Client: How does an antibody grip a surface where greasy side chains sit among charged ones? The target is a carrier domain-containing protein: MERNEVLEQLQGIFRSVLNEPELQLNFDMSTNDIDNWDSITNMTIISEIESRYGIHFKMRDIIKSKNVGDMCDVIIRNS

The starting Fv is: VH: QVQLQQSGPRLVRPSQTLSLTCAISGDSINAEDILWSWIRQSPSRGLEWLGRTLVDDKFYNEYAVSVKSRITVNPDTSRNQFTLQLNSVTPEDTALYYCARSDEEYSDFLLDYWGQGTLVTVSS VL: QSALTQPASVSGSPGQSITISCTGTSSDVRGLRYITWYQQHPDKAPKVLLYYVDKRFSGVSSRFSGSKSGNTASLTISGLQAEDQADYHCSSAGFFMQLVFGGGTKLTVL

Predicted structure:
């Protein structure tokens, strides 16, 4: 699965969970770049990812993911 | 094989701090993909997870909501052990205390090795 | 705290099959995916039987099986034996990376 394909799929999840239908997601974005992306909504996003891809984010993966790109890489590594 | 050996006082007075140690052999406290937990068991509450530590570039701790204001888990990498401190204890903290390991390669929530258990009584 | 509800006790005769339920509230969307079952004999620490609902841990007899439907996970023990008399605990993920246990079920083999 290509990194850009995962990014597009995450963009849909982020738009839905954060109620930001116009959000343009890129690999470098972090919680500092998106006001509605906080610790609570992050866990909701992760839950949607786990359900969609049938994968598990380890506690280590959640803690160490600094940006969207890191999340994409977790998805690719575990898919 | 992996063994978890517990130690610490078995009688603690109300309002004092309960302190237990879990010494690890056959594994390293900072081993990749390993988490370390404290659990307690009482007749009235059954098994109750208290908290966990992830030892990596620094310590990443998570605590049960019910004890979060009173609990600290402290890794000691030089001694390959971790401690439980529970402050301001009451008789309701009387329980059999366990340390345990989980391996993230299986599940973060699967406790595969347990210590022998330490019955701690909180009484005047 | 998010509760996993188990029956306090179940009983069965040798050779029978029994089922122990573990019912969650929907307090964490990750919850029932991570159902783990433990067996605990008197004066001993729990030992894992199943994880991820239905995967047997190494060395666990195929007499132990797991399933899930809705908010209820089930442990089934077939061909019940005297040494199966023990306490059985379910656990799963709770809110915000919490670990939660059920109240436990005492199995009596008559």
């Amino acid at each position: 699965m290509e990194r850009n394909e995962v990014l597009e799929q995450l963009q849909g999840i982020f738009r839905s969970v954060l109620n930001e239908p116009e959000l343009q997601l890129n690999f470098d974005m972090s919680t500092n770049d998106i006001d509605n992306w906080d610790s609570i909504t992050n866990m909701t996003i992760i839950s949607e990812i786990e359900s969609r891809y049938g994968i598990h984010f380890k506690m280590r993966d959640i803690i160490k993911s600094k940006n969207v790109g890191d999340m994409c890489d977790v998805i690719i590594r575990n898919s | 094989q992996v063994q978890l050996q517990q130690s610490g006082p078995r009688l603690v007075r109300p309002s004092q701090t309960l302190s237990l140690t879990c010494a690890i052999s056959g594994d390293s406290i900072n081993a990749e993909d390993i988490l370390w937990s404290w659990i307690r068991q009482s007749p009235s509450r059954g098994l109750e997870w208290l908290g966990r530590t992830l030892v990596d570039d620094k310590f990443y701790n998570e605590y049960a909501v019910s004890v979060k204001s009173r609990i600290t888990v402290n890794p000691d990498t030089s001694r390959n052990q971790f401690t439980l401190q529970l402050n301001s204890v009451t008789p309701e903290d009387t329980a059999l205390y366990y340390c345990a390991r989980s391996d993230e390669e299986y599940s973060d929530f699967l406790l595969d090795y347990w210590g022998q258990g330490t019955l701690v009584t909180v009484s005047s | 705290q998010s509760a996993l509800t188990q029956p306090a006790s179940v009983s069965g005769s040798p050779g029978q099959s029994i089922t122990i339920s573990c019912t969650g509230t929907s307090s964490d969307v990750r919850g029932l995916r991570y159902i783990t079952w433990y067996q605990q004999h008197p004066d001993k620490a729990p030992k894992v039987l199943l994880y991820y609902v239905d995967k047997r841990f190494s060395g666990v007899s195929s007499r132990f099986s797991g399933s899930k439907s809705g908010n209820t996970a089930s442990l089934t023990i077939s061909g019940l034996q005297a040494e199966d008399q023990a306490d059985y605990h379910c656990s799963s993920a709770g809110f915000f990376m919490q670990l939660v246990f059920g109240g436990g079920t005492k199995l009596t083999v008559l």

Consultant: Burying nonpolar surface generally pays, while burying an unpaired charge costs. All structures and outcomes here are computed, not measured. Each trial changes the parent, the best design so far, and numbering is sequential along each chain.

Client: Do heavy-chain Arg52Val and Leu54Tyr reduce binding?

Consultant: Yes, they reduce predicted binding. The original CDR-H2 residues rest against target Met59 and Arg60, respectively. The variant cannot be placed reliably, so its contacts offer no explanation.

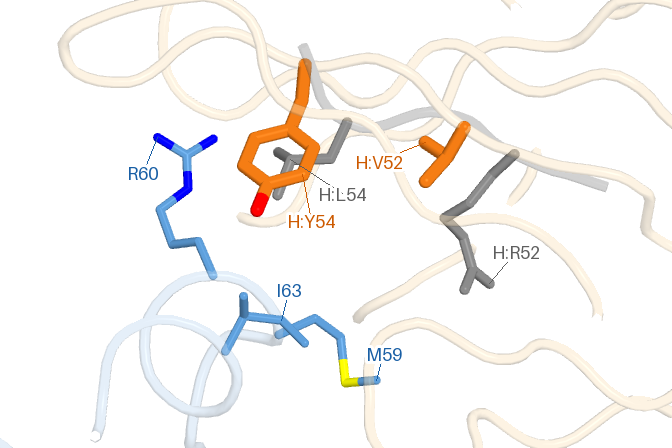
Heavy-chain Arg52Val and Leu54Tyr near target Met59, Arg60 and Ile63, with old side chains gray, new ones orange and target residues blue. Each close-up shows one of several predicted models, with close polar atoms joined by dashes; the description keeps to bonds found in a majority of the models.

Client: What's the verdict on heavy-chain Phe109Trp?

Consultant: Indifferent: no real change is predicted. In CDR-H3, phenylalanine has no lasting target contact, while the larger tryptophan reaches target Met59. The parent stays.

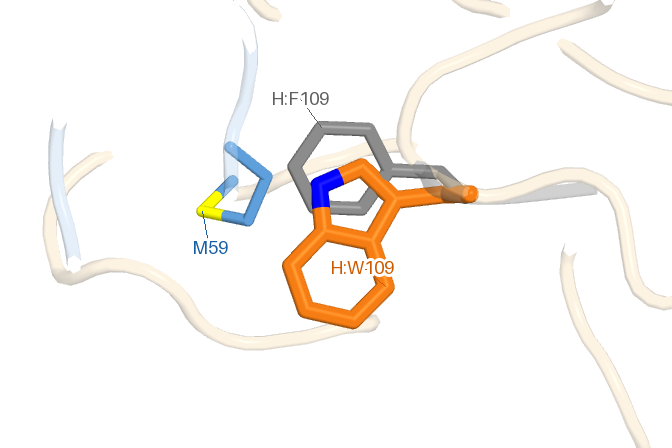
Heavy-chain Phe109Trp beside target Met59, with the old binder overlaid on the new pose.

Client: Would you expect heavy-chain Glu104Arg and Glu105Trp to help?

Consultant: No, they are expected to hinder engagement. These CDR-H3 glutamates pair with target Arg60 and Lys58, respectively, and Glu104 also hydrogen-bonds to the target backbone. No dependable pose emerges, plausibly because a positive charge and a bulky ring suit that basic patch poorly.

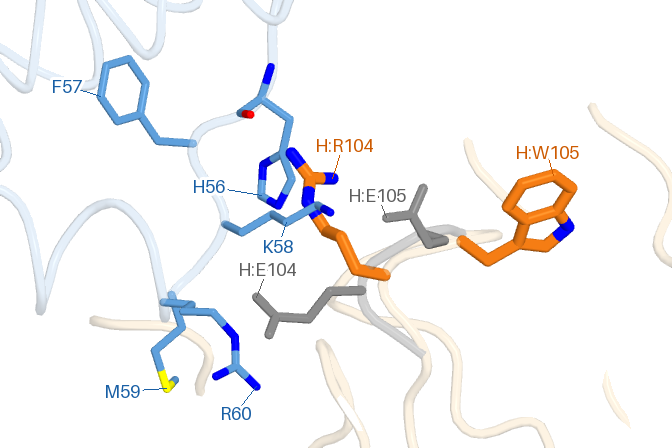
Heavy-chain Glu104Arg and Glu105Trp, overlaid on the parent's pose near target Lys58, Met59 and Arg60.

Client: Characterise the outcome of heavy-chain Val55Tyr with light-chain Phe95Gly.

Consultant: Predicted binding improves, making this the parent. Neither old residue contacts the target consistently. Now the backbone of Tyr55 in CDR-H2 hydrogen-bonds to target Arg60, and Gly95 in CDR-L3 grazes target Met43. The loops may settle differently, but neither change can be credited alone.

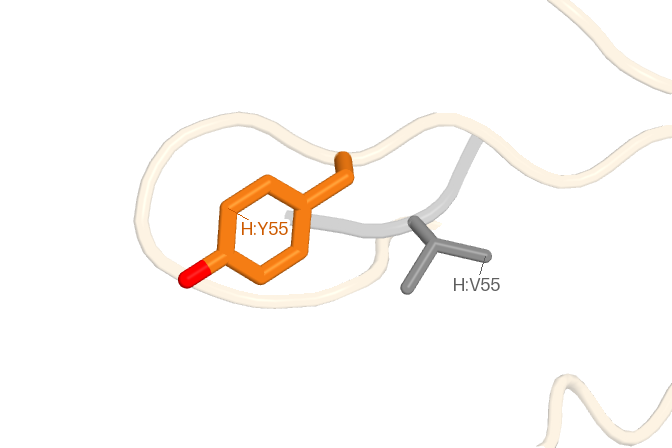
Heavy-chain Val55Tyr, with no target residue close enough to draw.

Client: Do heavy-chain Leu35Ile and light-chain Met97Phe leave binding unchanged?

Consultant: No, modelled binding goes down. Position 35 in CDR-H1 still touches target Met59, but position 97 in CDR-L3 trades Met59 for target Ile62, keeping Ile63. A rigid ring may fit less well than flexible methionine.

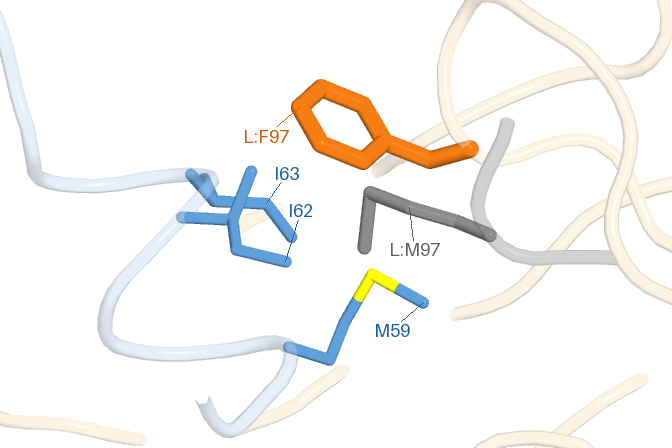
Light-chain Met97Phe among target Met59, Ile62 and Ile63.

Client: How would heavy-chain Asp56Glu and light-chain Val29Ala change the interaction?

Consultant: They are predicted to weaken it. Glutamate preserves the CDR-H2 salt bridges to target Arg60 and Lys64, while alanine in CDR-L1 loses only a glancing touch on target Ser47. These contacts don't clearly explain the decline.

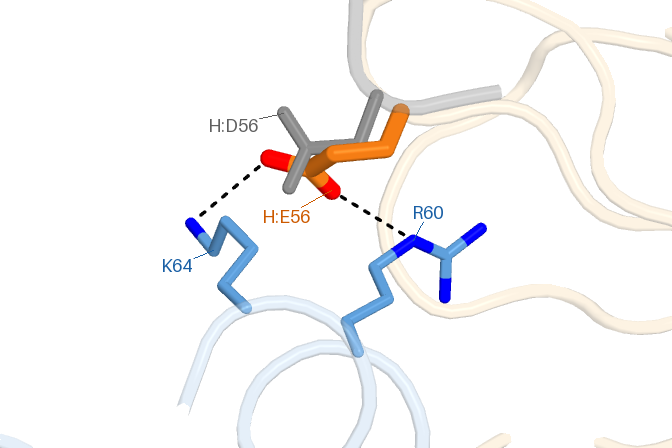
Heavy-chain Asp56Glu beside target Arg60 and Lys64.

Client: Do heavy-chain Tyr55Glu and light-chain Met97Trp reduce binding?

Consultant: Yes, in the prediction they do. Position 55 keeps its backbone bond to target Arg60. Tryptophan retains target Met59 but exchanges Ile63 for Ile62, and neighbouring light-chain Phe96 leaves target Met43, perhaps through crowding.

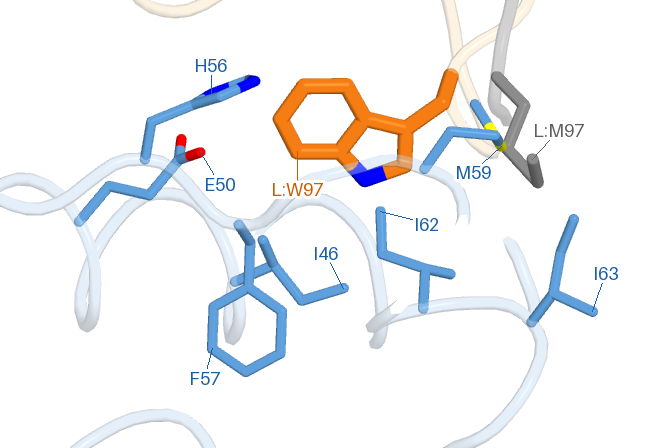
Light-chain Met97Trp near target Met59, Ile62 and Ile63.

Client: What's the verdict on heavy-chain Phe109Leu with light-chain Arg33Leu?

Consultant: Unfavorable: weaker predicted binding. Position 109, which touches target Met59 in this parent, still does so as leucine. Position 33 in CDR-L1 loses its salt bridge to target Glu50, and heavy-chain Asp108 lets go of target His56. Either change could be responsible.

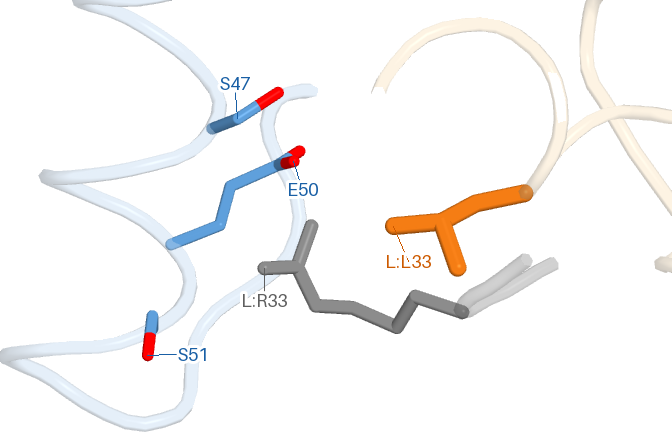
Light-chain Arg33Leu near target Ser47, Glu50 and Ser51.

Client: Would you expect heavy-chain Arg52Glu and Asp56Ser to help?

Consultant: No, the model suggests they hinder engagement. Position 52 now only brushes target Met59. Serine offers a hydrogen bond to target Lys64 where aspartate forms salt bridges with both Arg60 and Lys64, so lost charge pairing probably contributes.

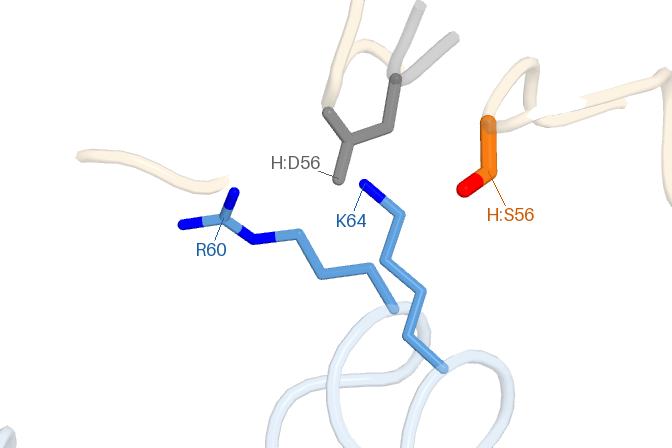
Heavy-chain Asp56Ser beside target Arg60 and Lys64.

Client: Characterise the outcome of light-chain Met97Arg.

Consultant: Predicted binding is severely impaired. Methionine lies against target Met59 and Ile63, whereas arginine abandons both and hydrogen-bonds to the backbone of target Phe57. That bond probably cannot repay the cost of bringing a charge into a greasy patch.

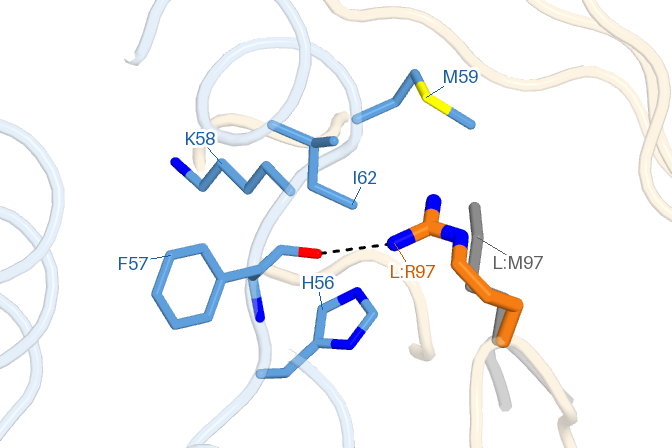
Light-chain Met97Arg near target Phe57, Met59 and Ile62, with the old binder overlaid on the new pose.

Client: Does light-chain Met97Tyr leave binding unchanged?

Consultant: No, computed binding falls. Tyrosine touches target Met43, Met59 and Ile62 but leaves Ile63, while heavy-chain Arg52 loses target Met59. With phenylalanine and tryptophan also appearing in poorer designs, shape seems to matter here alongside greasiness.

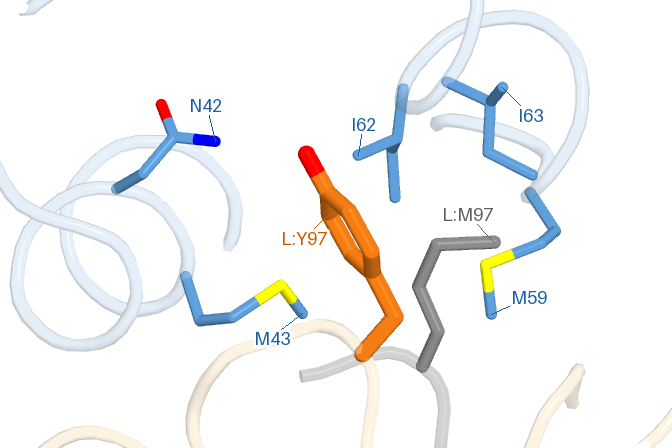
Light-chain Met97Tyr among target Met43, Met59, Ile62 and Ile63.

Client: How would heavy-chain Asp56Tyr change the interaction?

Consultant: It would weaken it, by prediction. The ring lies against target Arg60, Ile63 and Lys64, but both salt bridges disappear. This single change suggests that added packing cannot replace the negative charge.

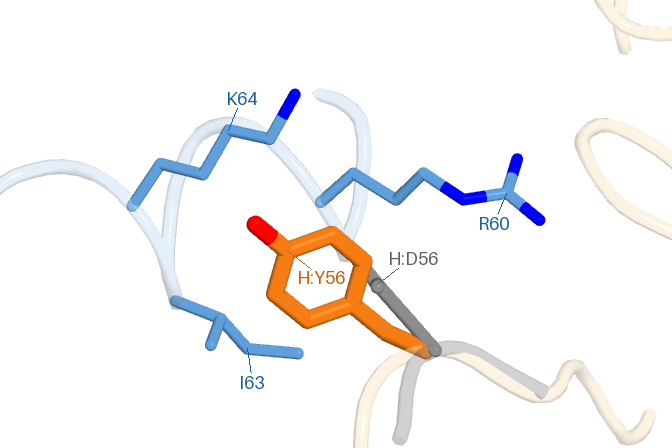
Heavy-chain Asp56Tyr near target Arg60, Ile63 and Lys64, with the old binder overlaid on the new pose.

Client: Do light-chain Tyr34Asp and Phe96Asp reduce binding?

Consultant: Yes, predicted binding drops. Tyr34 in CDR-L1 packs against and hydrogen-bonds to target Glu50 and His56; aspartate holds neither, and Glu50 may repel it. Position 96 moves from target Met43 to Ser39, surrendering a nonpolar contact.

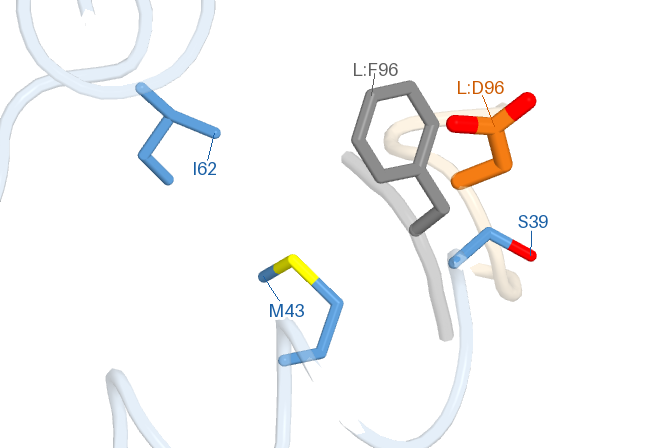
Light-chain Phe96Asp near target Ser39, Met43 and Ile62.

Client: What's the verdict on light-chain Phe96Thr?

Consultant: Unfavorable: modelled binding is weaker. Threonine also touches target Ser39 instead of Met43, while light-chain Arg30 and Tyr34 lose polar links to target Glu50 and His56, respectively. A ring here may help seat the light chain.

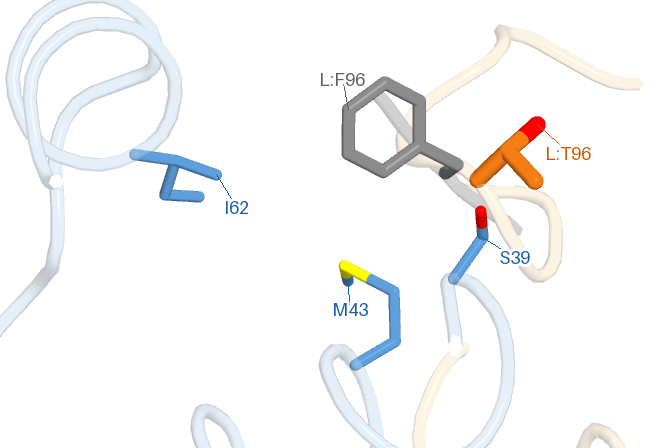
Light-chain Phe96Thr near target Ser39, Met43 and Ile62.

Client: Would you expect light-chain Asp28Glu and Arg30Pro to help?

Consultant: Yes, they are predicted to help, and both join the parent. In CDR-L1, Arg30 touches target Met43, Ser47 and the Phe57 backbone and pairs with Glu50. Proline instead nestles against target Ile40, Met43 and Thr44, while Glu28 newly skims Ile40. A compact nonpolar ring may suit this helix face, though its effect isn't isolated.

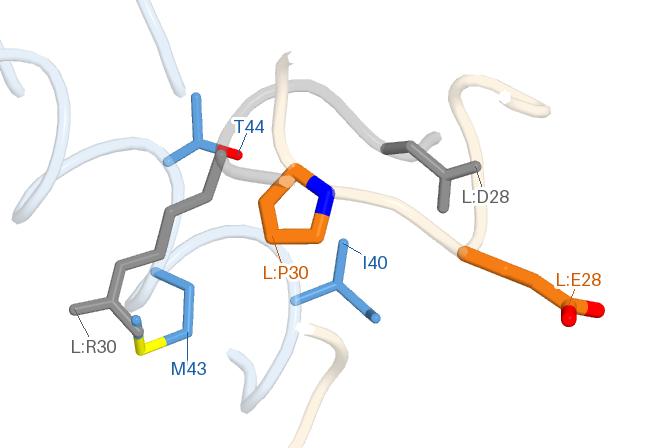
Light-chain Asp28Glu and Arg30Pro near target Ile40, Met43 and Thr44, with the old binder overlaid on the new pose.

Client: Characterise the outcome of heavy-chain Phe109Trp on this parent.

Consultant: Computed binding improves, and the change carries forward. Both rings contact target Met43 and Met59, but tryptophan may fill the space more fully. Its neutral result in the earlier trial, where it reaches only Met59, suggests that its value depends on the intervening changes.

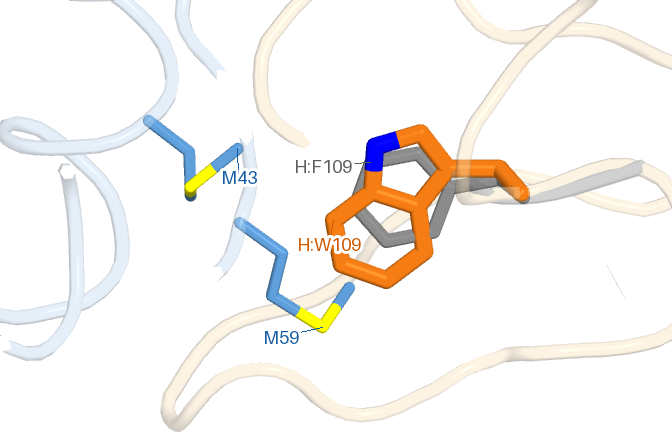
Heavy-chain Phe109Trp beside target Met43 and Met59.

Client: Do light-chain Arg33Gln and Phe96Tyr leave binding unchanged?

Consultant: Yes, it is predicted to be about the same, so the parent stays. Glutamine gives up the salt bridge to target Glu50 but hydrogen-bonds to Ser47, possibly compensating. Tyrosine keeps phenylalanine's packing and backbone hydrogen bond with target Ser39.

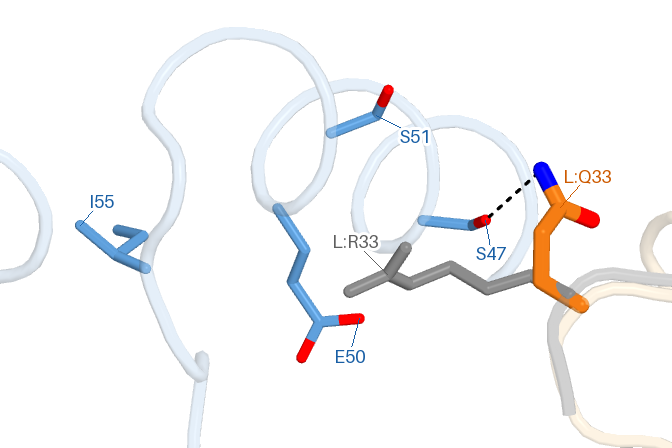
Light-chain Arg33Gln near target Ser47, Glu50, Ser51 and Ile55.

Client: How would light-chain Gly94Asn and Phe96Met change the interaction?

Consultant: They are expected to weaken it greatly. Position 96 loses its backbone bond and most of its contact with target Ser39, while position 94 still just grazes target Met43. Replacing both a flexible glycine and a ring may distort CDR-L3.

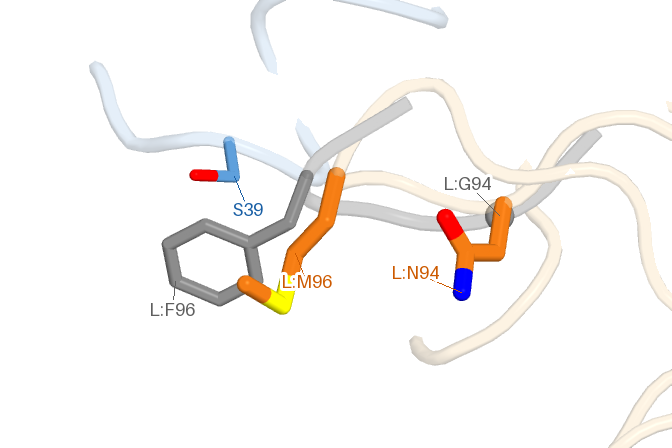
Light-chain Gly94Asn and Phe96Met near target Ser39.

Client: Which design comes out best?

Consultant: The one carrying heavy-chain Val55Tyr and Phe109Trp with light-chain Asp28Glu, Arg30Pro and Phe95Gly. Its interface is confidently modelled, and its predicted binding is far better than the start's. Its sequence is: VH: QVQLQQSGPRLVRPSQTLSLTCAISGDSINAEDILWSWIRQSPSRGLEWLGRTLYDDKFYNEYAVSVKSRITVNPDTSRNQFTLQLNSVTPEDTALYYCARSDEEYSDWLLDYWGQGTLVTVSS VL: QSALTQPASVSGSPGQSITISCTGTSSEVPGLRYITWYQQHPDKAPKVLLYYVDKRFSGVSSRFSGSKSGNTASLTISGLQAEDQADYHCSSAGGFMQLVFGGGTKLTVL

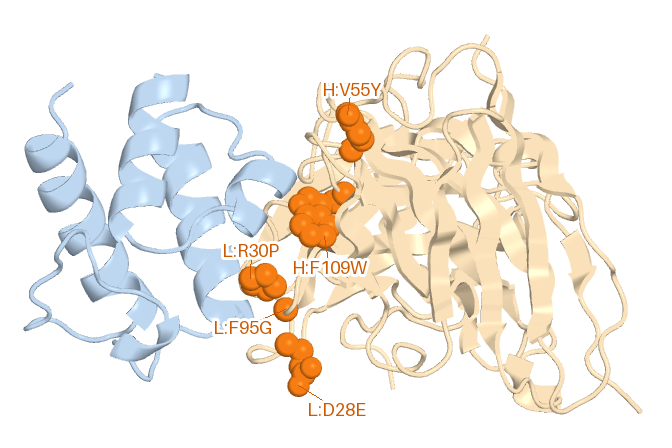
The final complex, with the target pale blue, the binder pale orange and side chains that differ from the start as orange spheres.

Client: What does this target want from a binder?

Consultant: The predictions favor nonpolar packing bordered by matched charges. Target Ile40, Met43, Met59 and Ile62 are covered by a large ring at heavy-chain 109, compact proline at light-chain 30 and flexible methionine at light-chain 97. Acidic heavy-chain Asp33, Asp56 and Glu104 meet the basic patch of target Lys58, Arg60 and Lys64. On the light chain, the models prefer Tyr34 by target Glu50, a polar side chain at 33 and an aromatic one at 96. They disfavor removing the acids facing the basic patch, putting arginine or a ring at light-chain 97, and giving up the ring beside it.